Side-chain replacements in a minibinder designed against TsaE

The target was tRNA threonylcarbamoyladenosine biosynthesis protein TsaE from a Chitinophagales bacterium: MQKKWTVQSVGELEKVAAEILAATPAKKFAVYGNMGAGKTTFIKSICKQLGTDENISSPTFAIVHEYAGREKIYHFDLYRINKIEELIEIGFEEYLENDAYVFIEWPEVVEHMLADFNFATIKITEQNDGSRIIEVSGE

The starting binder had 85 residues: GEREIIREYIEDFRRQVGLMQRYARRMAEAMKSMSPEEQKAALERAENAYPYFLEWMEALTEYYARRLEDLRLGRPPTRRGRRRR

Predicted starting complex, target first:
């Protein structure tokens, strides 16, 4: 599936998040975009649509946040990774094999894995006027 | 024991190689229908992915080497999966 939205304000993010969840059965999302494009904010909007508390994080691992609630959600921010060994130690692939939602910021680190785990791709591009283009693709 | 750790290493090593092989195959197939500009972009993406794959293989080897060392020294084993408190 391929879909594209132009978003003028943060207020529109909840509707876009709902449309994405309705448009794909995917639970794994690779989120691309430059620093400051709004990746984390958008991921939080999707988590809200999934009915979970976005404020819970694991105290043992700096690169993954677990959100508690009805849906199990893991949010990886791979920009902060120092060594790939950190991903091996936490069993990163096991998170991808579970029936849980997974959101990965800076997915370039794990590019070689994405196709085997049925990732959907979200790309957020900031425009010159401050609006965002959100593109979703995959299955 | 030691034999189990070695077996896990071999299994994980083969798994990562398989992931990279399928990535490369899918890229090669996709490129058959790409314009020259698209092919150039795809090659640049693959060039960016390859160093990370090499880092994965090195990290995997170091991880299992550390597990074997911990076993030899009687240290608690590091388990695959999420660590918690």
């Amino acid at each position: 599936m391929q879909k594209k939205w132009t978003v003028q304000s943060v207020g529109e993010l909840e509707k876009v998040a709902a449309e994405i969840l309705a448009a794909t059965p995917a639970k794994k999302f690779a989120v691309y975009g430059n620093m400051g494009a709004g990746k984390t904010t958008f991921i939080k909007s999707i988590c809200k649509q999934l009915g979970t508390d976005e404020n819970i994080s694991s105290p043992t691992f700096a690169i993954v946040h677990e959100y508690a609630g009805r849906e199990k959600i893991y949010h990886f921010d791979l920009y902060r990774i120092n060594k790939i060994e950190e991903l091996i130690e936490i069993g990163f692939e096991e998170y991808l094999e579970n029936d849980a939602y997974v959101f990965i910021e800076w997915p370039e680190v794990v590019e070689h894995m994405l196709a085997d785990f049925n990732f959907a791709t979200i790309k957020i591009t900031e425009q010159n006027d401050g609006s965002r283009i959100i593109e979703v693709s995959g299955e | 024991g030691e034999r189990e750790i070695i077996r896990e290493y071999i299994e994980d090593f083969r798994r990562q190689v398989g992931l990279m092989q399928r990535y490369a195959r899918r890229m090669a197939e996709a490129m058959k229908s790409m314009s020259p500009e698209e092919q150039k972009a795809a090659l640049e993406r693959a060039e960016n992915a390859y160093p990370y794959f090499l880092e994965w293989m090195e990290a995997l080897t170091e991880y299992y080497a550390r597990r074997l060392e911990d076993l030899r020294l009687g240290r608690p084993p590091t388990r695959r999966g999420r660590r918690r408190r």

The site was a largely helical surface where target Ile84, Leu87, Ile88, His112 and Met113 lay among acidic residues, including Glu85, Glu89, Glu93, Glu111 and Asp116. The binder covered it with two helices and an arginine-rich tail. All structures and effects on binding were computed, and none was measured. Each variant was made from the best design so far, the incumbent, and compared with it.

The first variant combined L19R and W56Y. In the binder's first helix, Leu19 had touched target Met113 and Asp116; in the second, Trp56 had covered the hydrophobic patch around target Ile88 and hydrogen-bonded to the Val109 backbone. Predicted affinity was essentially unchanged, and the starting design was retained. Arg19 formed salt bridges with target Glu93 and Asp116, while Tyr56 lost the backbone bond and some packing, so a gain and a loss may have cancelled.

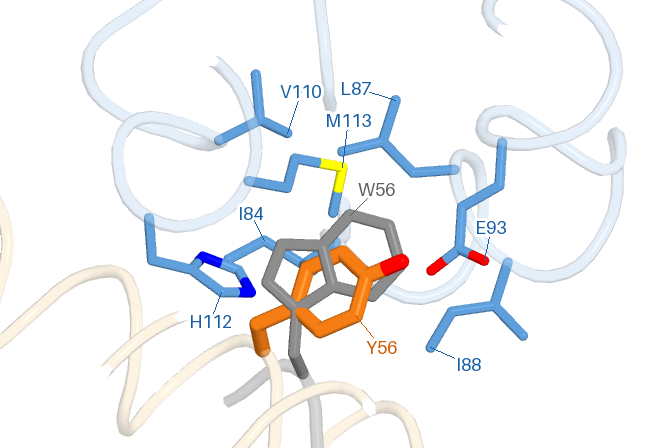
W56Y is shown with the old side chain in gray, the new one in orange and target residues, including Ile84, Ile88 and His112, in blue. These views use one predicted model apiece and draw its polar contacts as dashes; the description keeps to bonds found in a majority of the models.

R15P and R85K replaced a first-helix arginine paired with target Glu93 and Glu97, and a terminal arginine without a stable partner. Predicted affinity fell. Neither new residue engaged the target, and the lost salt bridges or proline's disruption of helical hydrogen bonding probably contributed.

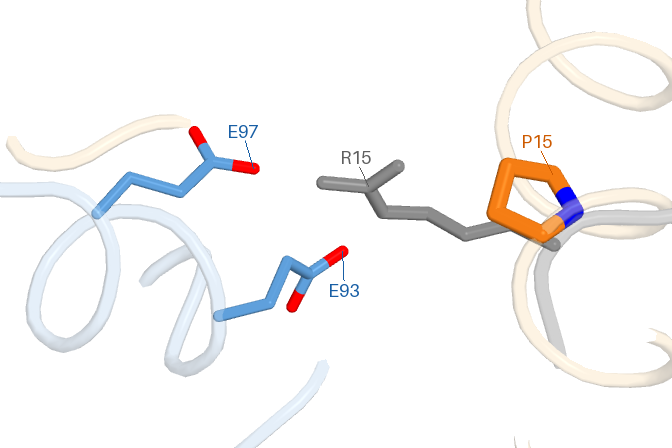
R15P is shown beside target Glu93 and Glu97.

R45P and R66M altered the second helix, where Arg45 had grazed target Glu111 and Arg66 had formed salt bridges with Glu85 and Glu89. This variant was a far poorer predicted binder and could not be placed reliably on the target. Either a helical proline or the loss of positive charge could have been responsible.

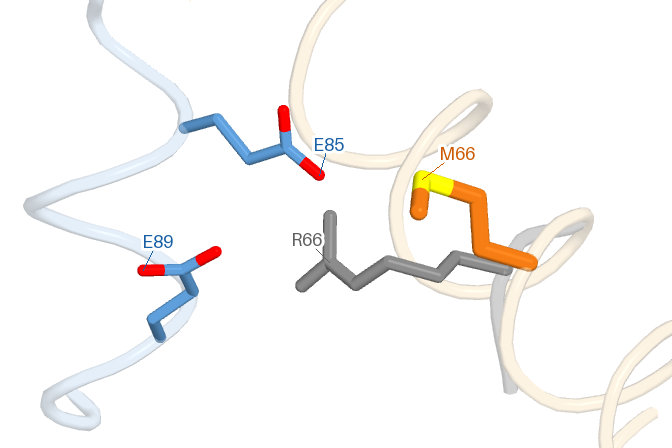
R66M is overlaid on the earlier design's pose, near target Glu85 and Glu89.

R22Y was paired with G81H. Binder Arg22 had lain against target Asp116 in a salt bridge, and Gly81 in the tail had skimmed Glu89, Ile90 and Gly91. Predicted affinity dropped sharply. The binding geometry became uncertain, leaving the loss of the charge pair a plausible but unconfirmed cause.

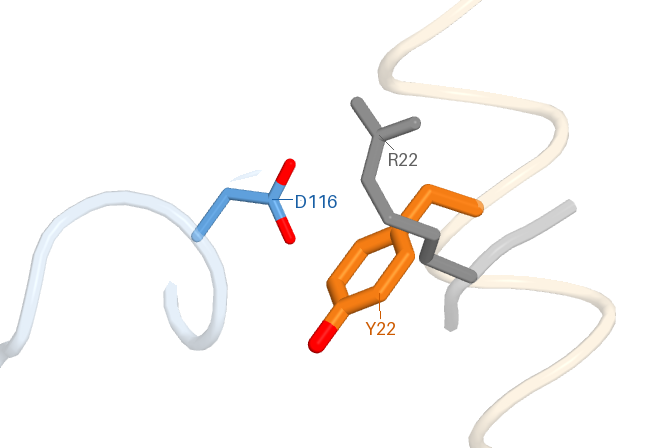
R22Y is superimposed on the earlier design's pose, beside target Asp116.

L19Y and W56Y again replaced the leucine beside target Met113 and Asp116 and the tryptophan on the hydrophobic patch. Predicted affinity rose, and this variant became the incumbent. Tyr19 hydrogen-bonded to target Glu93 and packed against His112, Met113, Asp116 and Phe117, while Tyr56 stayed on the patch. Only position 19 distinguished this design from the first variant, so tyrosine outperformed arginine there, probably by combining a broad ring for packing with a hydroxyl for the carboxylate.

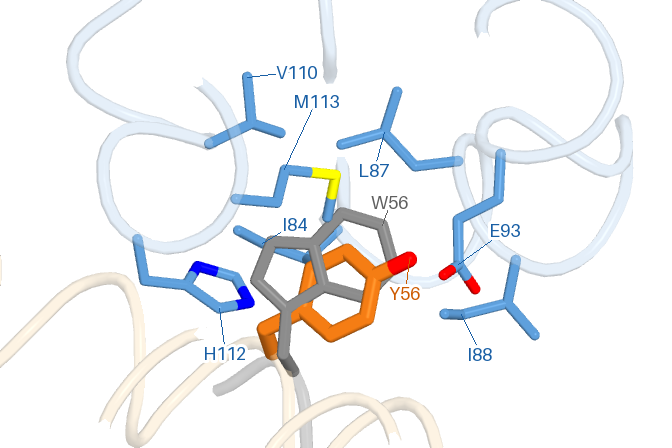
W56Y is shown among target Ile84, Leu87, Ile88, His112 and Met113.

Y52I and Y56T exchanged second-helix rings that had rested on target Glu108 and Val109 and on the hydrophobic patch, respectively. The result was a poorer predicted binder. Ile52 reached only Val109 and Thr56 only Ile84, while binder Gln16 and Tyr19 lost contacts with target His112. Shrinking both side chains together may have removed too much packing.

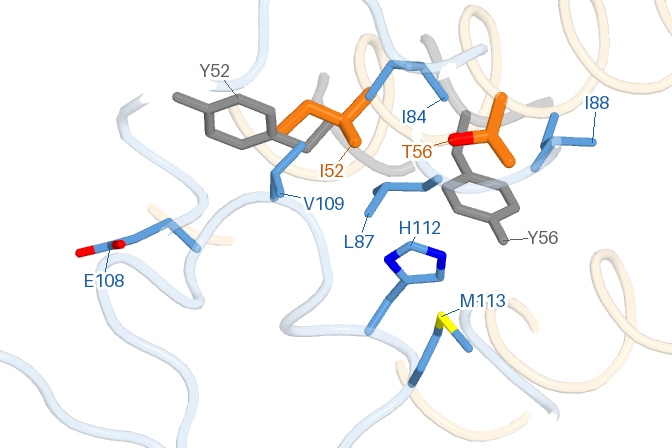
Y56T and Y52I are shown with target Ile84, Ile88, Glu108 and Val109.

In the tail, G81N and R84I replaced a glycine lightly touching target Phe61, Glu89 and Ile90, and an unengaged arginine. Predicted affinity held level. Asn81 formed a backbone hydrogen bond with target Glu89, and Ile84 met Tyr74 and Tyr95, but these contacts brought no evident advantage.

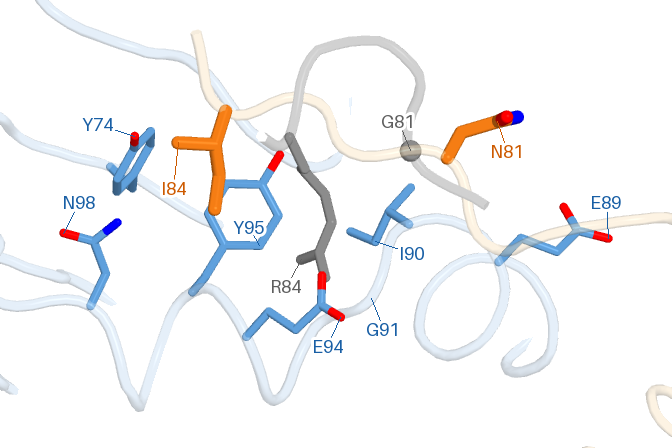
R84I and G81N are shown near target Tyr74, Glu89 and Tyr95.

Y19L and R80H removed the tyrosine bonded to target Glu93 and a tail arginine lying against Ile88, Glu89 and Gly91. Predicted affinity fell. Leu19 retained contact only with target Asp116, and His80 found no lasting partner. This was consistent with a contribution from Tyr19, although the tail replacement may have shared the cost.

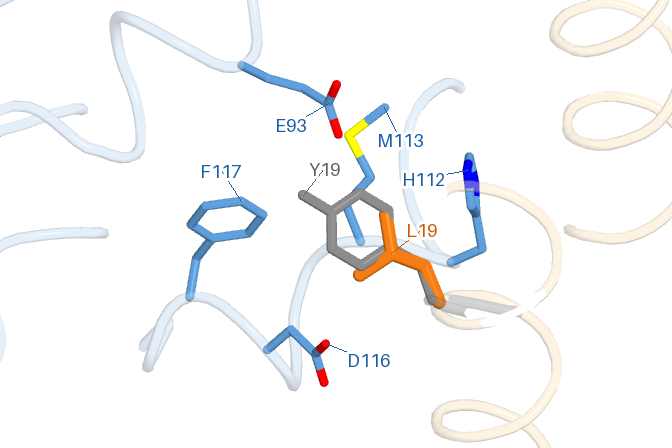
Y19L is shown with target Glu93, His112, Met113, Asp116 and Phe117.

Y56F removed the hydroxyl from the ring on the hydrophobic patch, and E62M replaced a second-helix glutamate that just reached target Glu85. There was little change in predicted affinity. Phe56 kept target Ile84, Ile88, His112 and Met113 as partners, and Met62 remained peripheral, suggesting that the hydroxyl was dispensable.

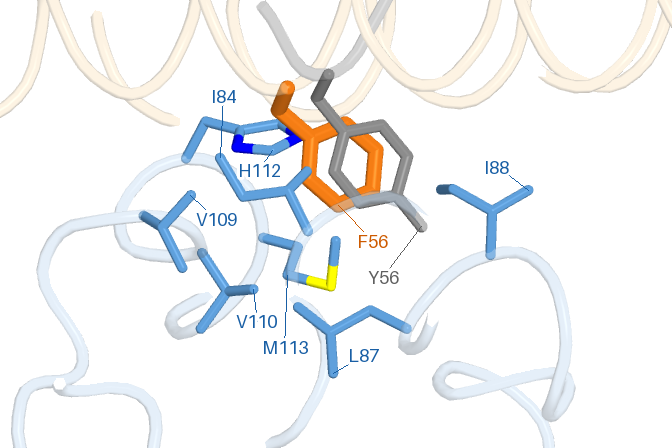
Y56F is shown against target Ile84, Ile88, His112 and Met113.

E55F and G81H changed a second-helix glutamate resting on target Ile84 and the tail glycine near Ile90. The variant was a comparable predicted binder. Phe55 contacted target Ile81 instead, and His81 settled against Ile90. Tolerance of G81H here pointed to R22Y as the likelier cause of that pair's earlier decline, although the backgrounds differed.

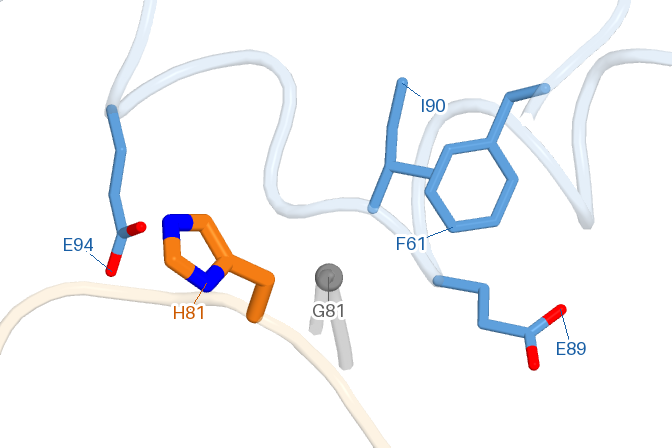
G81H is shown near target Phe61, Glu89, Ile90 and Glu94.

F53Y and A59M enlarged second-helix residues, of which Phe53 had touched target His112 and Ala59 had touched Ile84 and Glu85. Predicted affinity scarcely moved. Tyr53 stayed on His112 and Met59 on Ile84, while binder Arg66 lost its salt bridge to target Glu89. The added bulk appeared to be accommodated without net benefit.

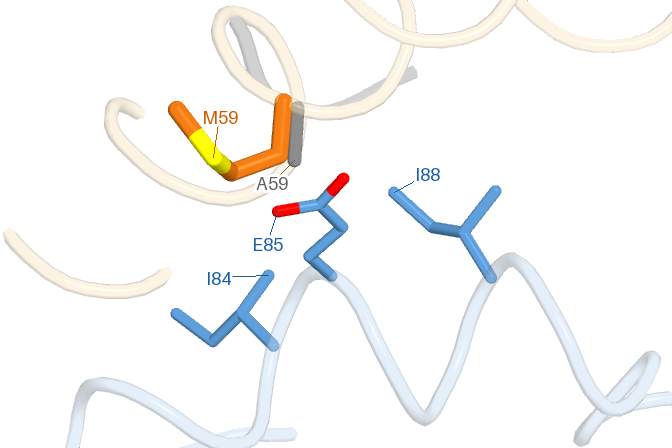
A59M is shown beside target Ile84, Glu85 and Ile88.

Y52R and R83A replaced the ring on target Glu108 and Val109 and a tail arginine brushing Ser58. Predicted affinity remained similar. Arg52 kept the same partners, perhaps because its long aliphatic segment could stand in for the ring, and Ala83 made no persistent contact.

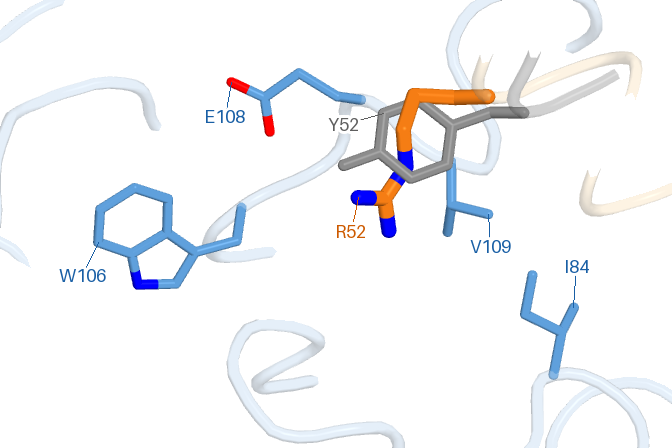
Y52R is shown with target Trp106, Glu108 and Val109.

Y19L was then combined with F53Y. Both original rings had touched target His112, and Tyr19 had also bonded to Glu93. Predicted affinity fell steeply. Both new residues still reached His112, but position 19 lost Glu93 and Phe117, and binder Tyr63 and Arg66 lost target Glu89. Since F53Y had been tolerated earlier, Y19L was the likelier cause, possibly aggravated by the pairing.

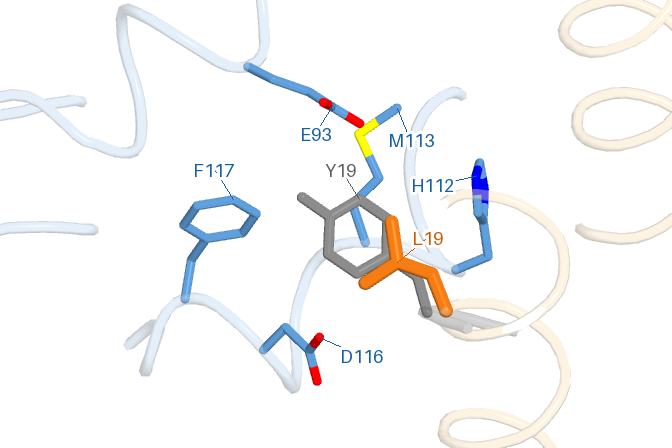
Y19L is shown among target Glu93, His112, Asp116 and Phe117.

Y56I and E62N replaced the tyrosine on the hydrophobic patch and the glutamate at the edge of target Glu85. The variant matched the incumbent closely in predicted affinity. Ile56 touched only target Ile84, and Asn62 had no regular partner. A ring at position 56 thus seemed inessential, though removing the negative charge may have masked a packing loss.

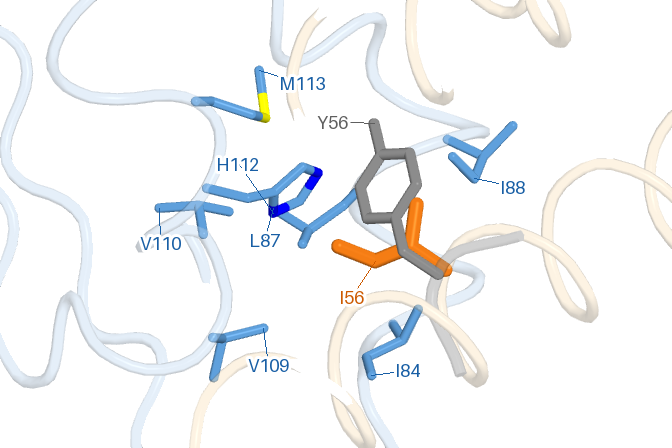
Y56I is shown against target Ile84, Leu87, Ile88 and Met113.

Y19A and Y56M removed the tyrosines that shared target His112 and Met113. This gave a poorer predicted binder. Ala19 only grazed target His112 and Asp116, while Met56 lay on Ile84 and Ile88. Alanine could supply neither the packing nor the hydrogen bond of Tyr19, a likely reason that could not be separated from Y56M.

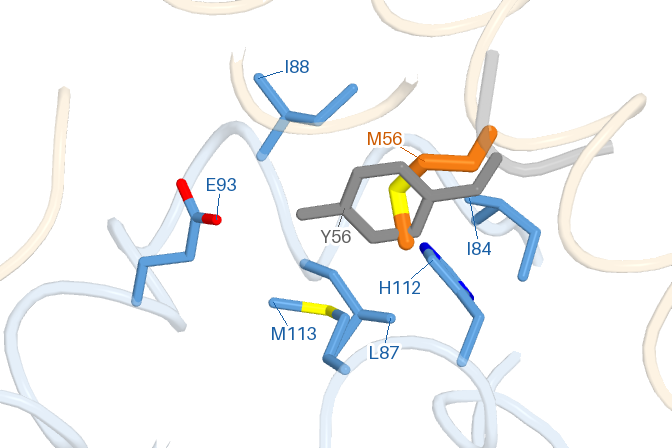
Y56M is shown with target Ile84, Ile88, His112 and Met113.

P51R and E62S replaced a second-helix proline that had no stable target contact and the glutamate bordering target Glu85. The variant was a better predicted binder, and both replacements were carried forward. Neither new residue contacted the target consistently, but binder Tyr23 gained a hydrogen bond to target Glu111, Arg45 packed against that glutamate, and Arg82 met target Glu94. Removing proline may have regularized the helix, and the more positive charge may have suited the acidic site. Neither replacement was isolated, and earlier variants lacking Glu62 had shown no gain.

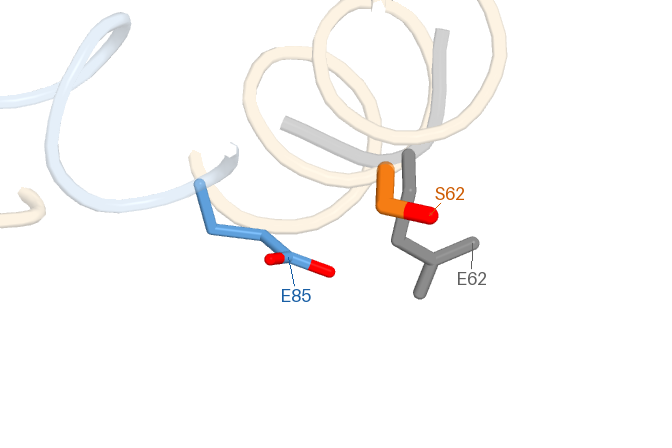
E62S is shown beside target Glu85.

M27K and R45Q changed a first-helix methionine outside the interface and an arginine that now hydrogen-bonded to target Tyr32 and formed a salt bridge with Glu111. Predicted affinity was about the same. Lys27 remained unengaged, and Gln45 hydrogen-bonded to Glu111, suggesting that a neutral polar residue sufficed there.

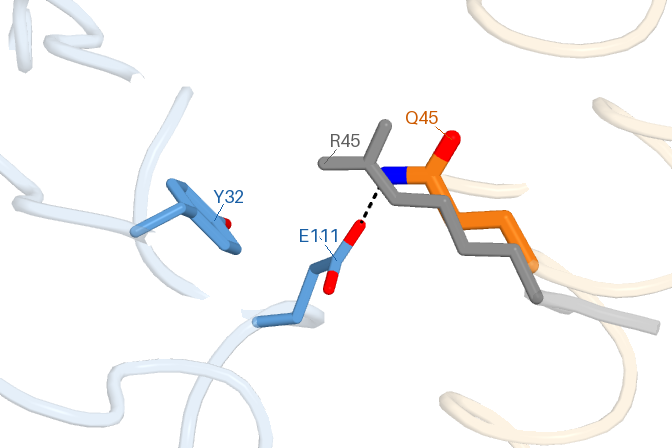
R45Q is shown with target Tyr32 and Glu111.

Y56R and R83Q replaced the ring against target Ile84, Ile88, His112 and Met113, and a tail arginine with no fixed partner. A large fall in predicted affinity followed. The binder shifted, Arg56 retained only Ile84, and binder Gln16 and Tyr19 lost contacts with target His112; Gln83 stayed free. The cost of placing a charge on a hydrophobic surface was the most likely explanation.

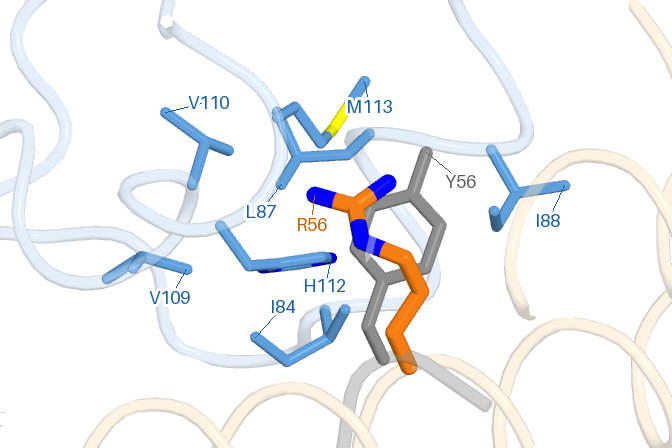
Y56R is shown among target Ile84, Ile88, His112 and Met113.

E55L and R83I replaced a glutamate by then only skimming target Ile84 and the same free tail arginine. Predicted affinity showed no clear change, so the incumbent was kept. Leu55 packed against Ile84, and Ile83 against target Tyr74, Glu94, Tyr95 and Asn98. The contacts did not explain why this extra packing brought no gain.

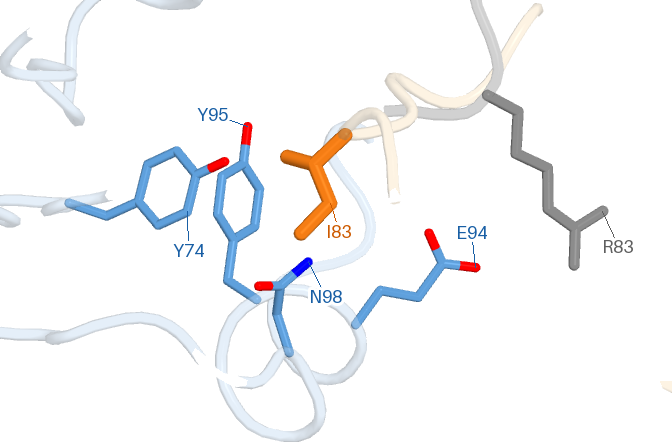
R83I is shown near target Tyr74, Glu94, Tyr95 and Asn98, with the old binder overlaid on the new pose.

The best design carried L19Y, P51R, W56Y and E62S, had a confidently modelled interface, and was a far better predicted binder than the start: GEREIIREYIEDFRRQVGYMQRYARRMAEAMKSMSPEEQKAALERAENAYRYFLEYMEALTSYYARRLEDLRLGRPPTRRGRRRR

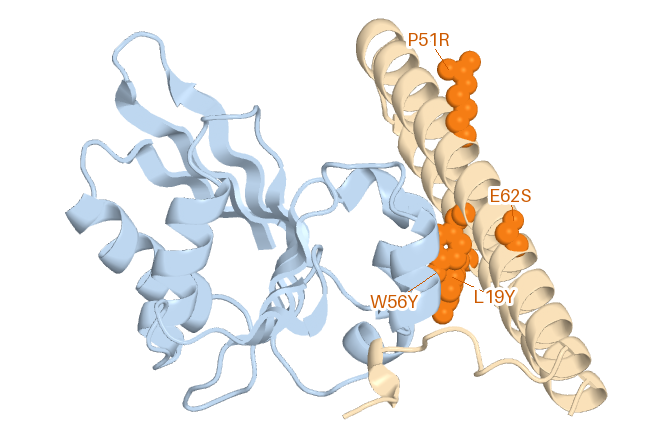
The final complex is shown with the target in pale blue, the binder in pale orange and side chains that differ from the start as orange spheres.

Overall, the predictions favored a binder that covered the hydrophobic patch and met the surrounding carboxylates with hydrogen-bond donors and positive charge. The clearest preference was for tyrosine at binder position 19, linking target Glu93 with the surface from His112 to Phe117; every variant that removed it was a poorer predicted binder. Position 56 suited an uncharged, fairly large side chain, with tyrosine retained and phenylalanine or isoleucine tolerated alongside replacements at 62. Position 52 accepted tyrosine or the long chain of arginine, and position 53 either phenylalanine or tyrosine. Binder Gln16, Met20, Tyr23, Leu60 and Tyr63 also lined the interface but were never varied.

Around this core, the favored design kept binder Arg15, Arg22, Arg26 and Arg66 opposite target Glu93, Asp116 and Glu89, and paired Arg51 with Ser62. With the caution that replacements came in pairs, the predictions argued against helical prolines, removing Arg15, Arg22 or Arg66, placing arginine at 56, and shrinking positions 52 and 56 together. Extra hydrophobic contacts from position 55 or the tail offered no predicted advantage.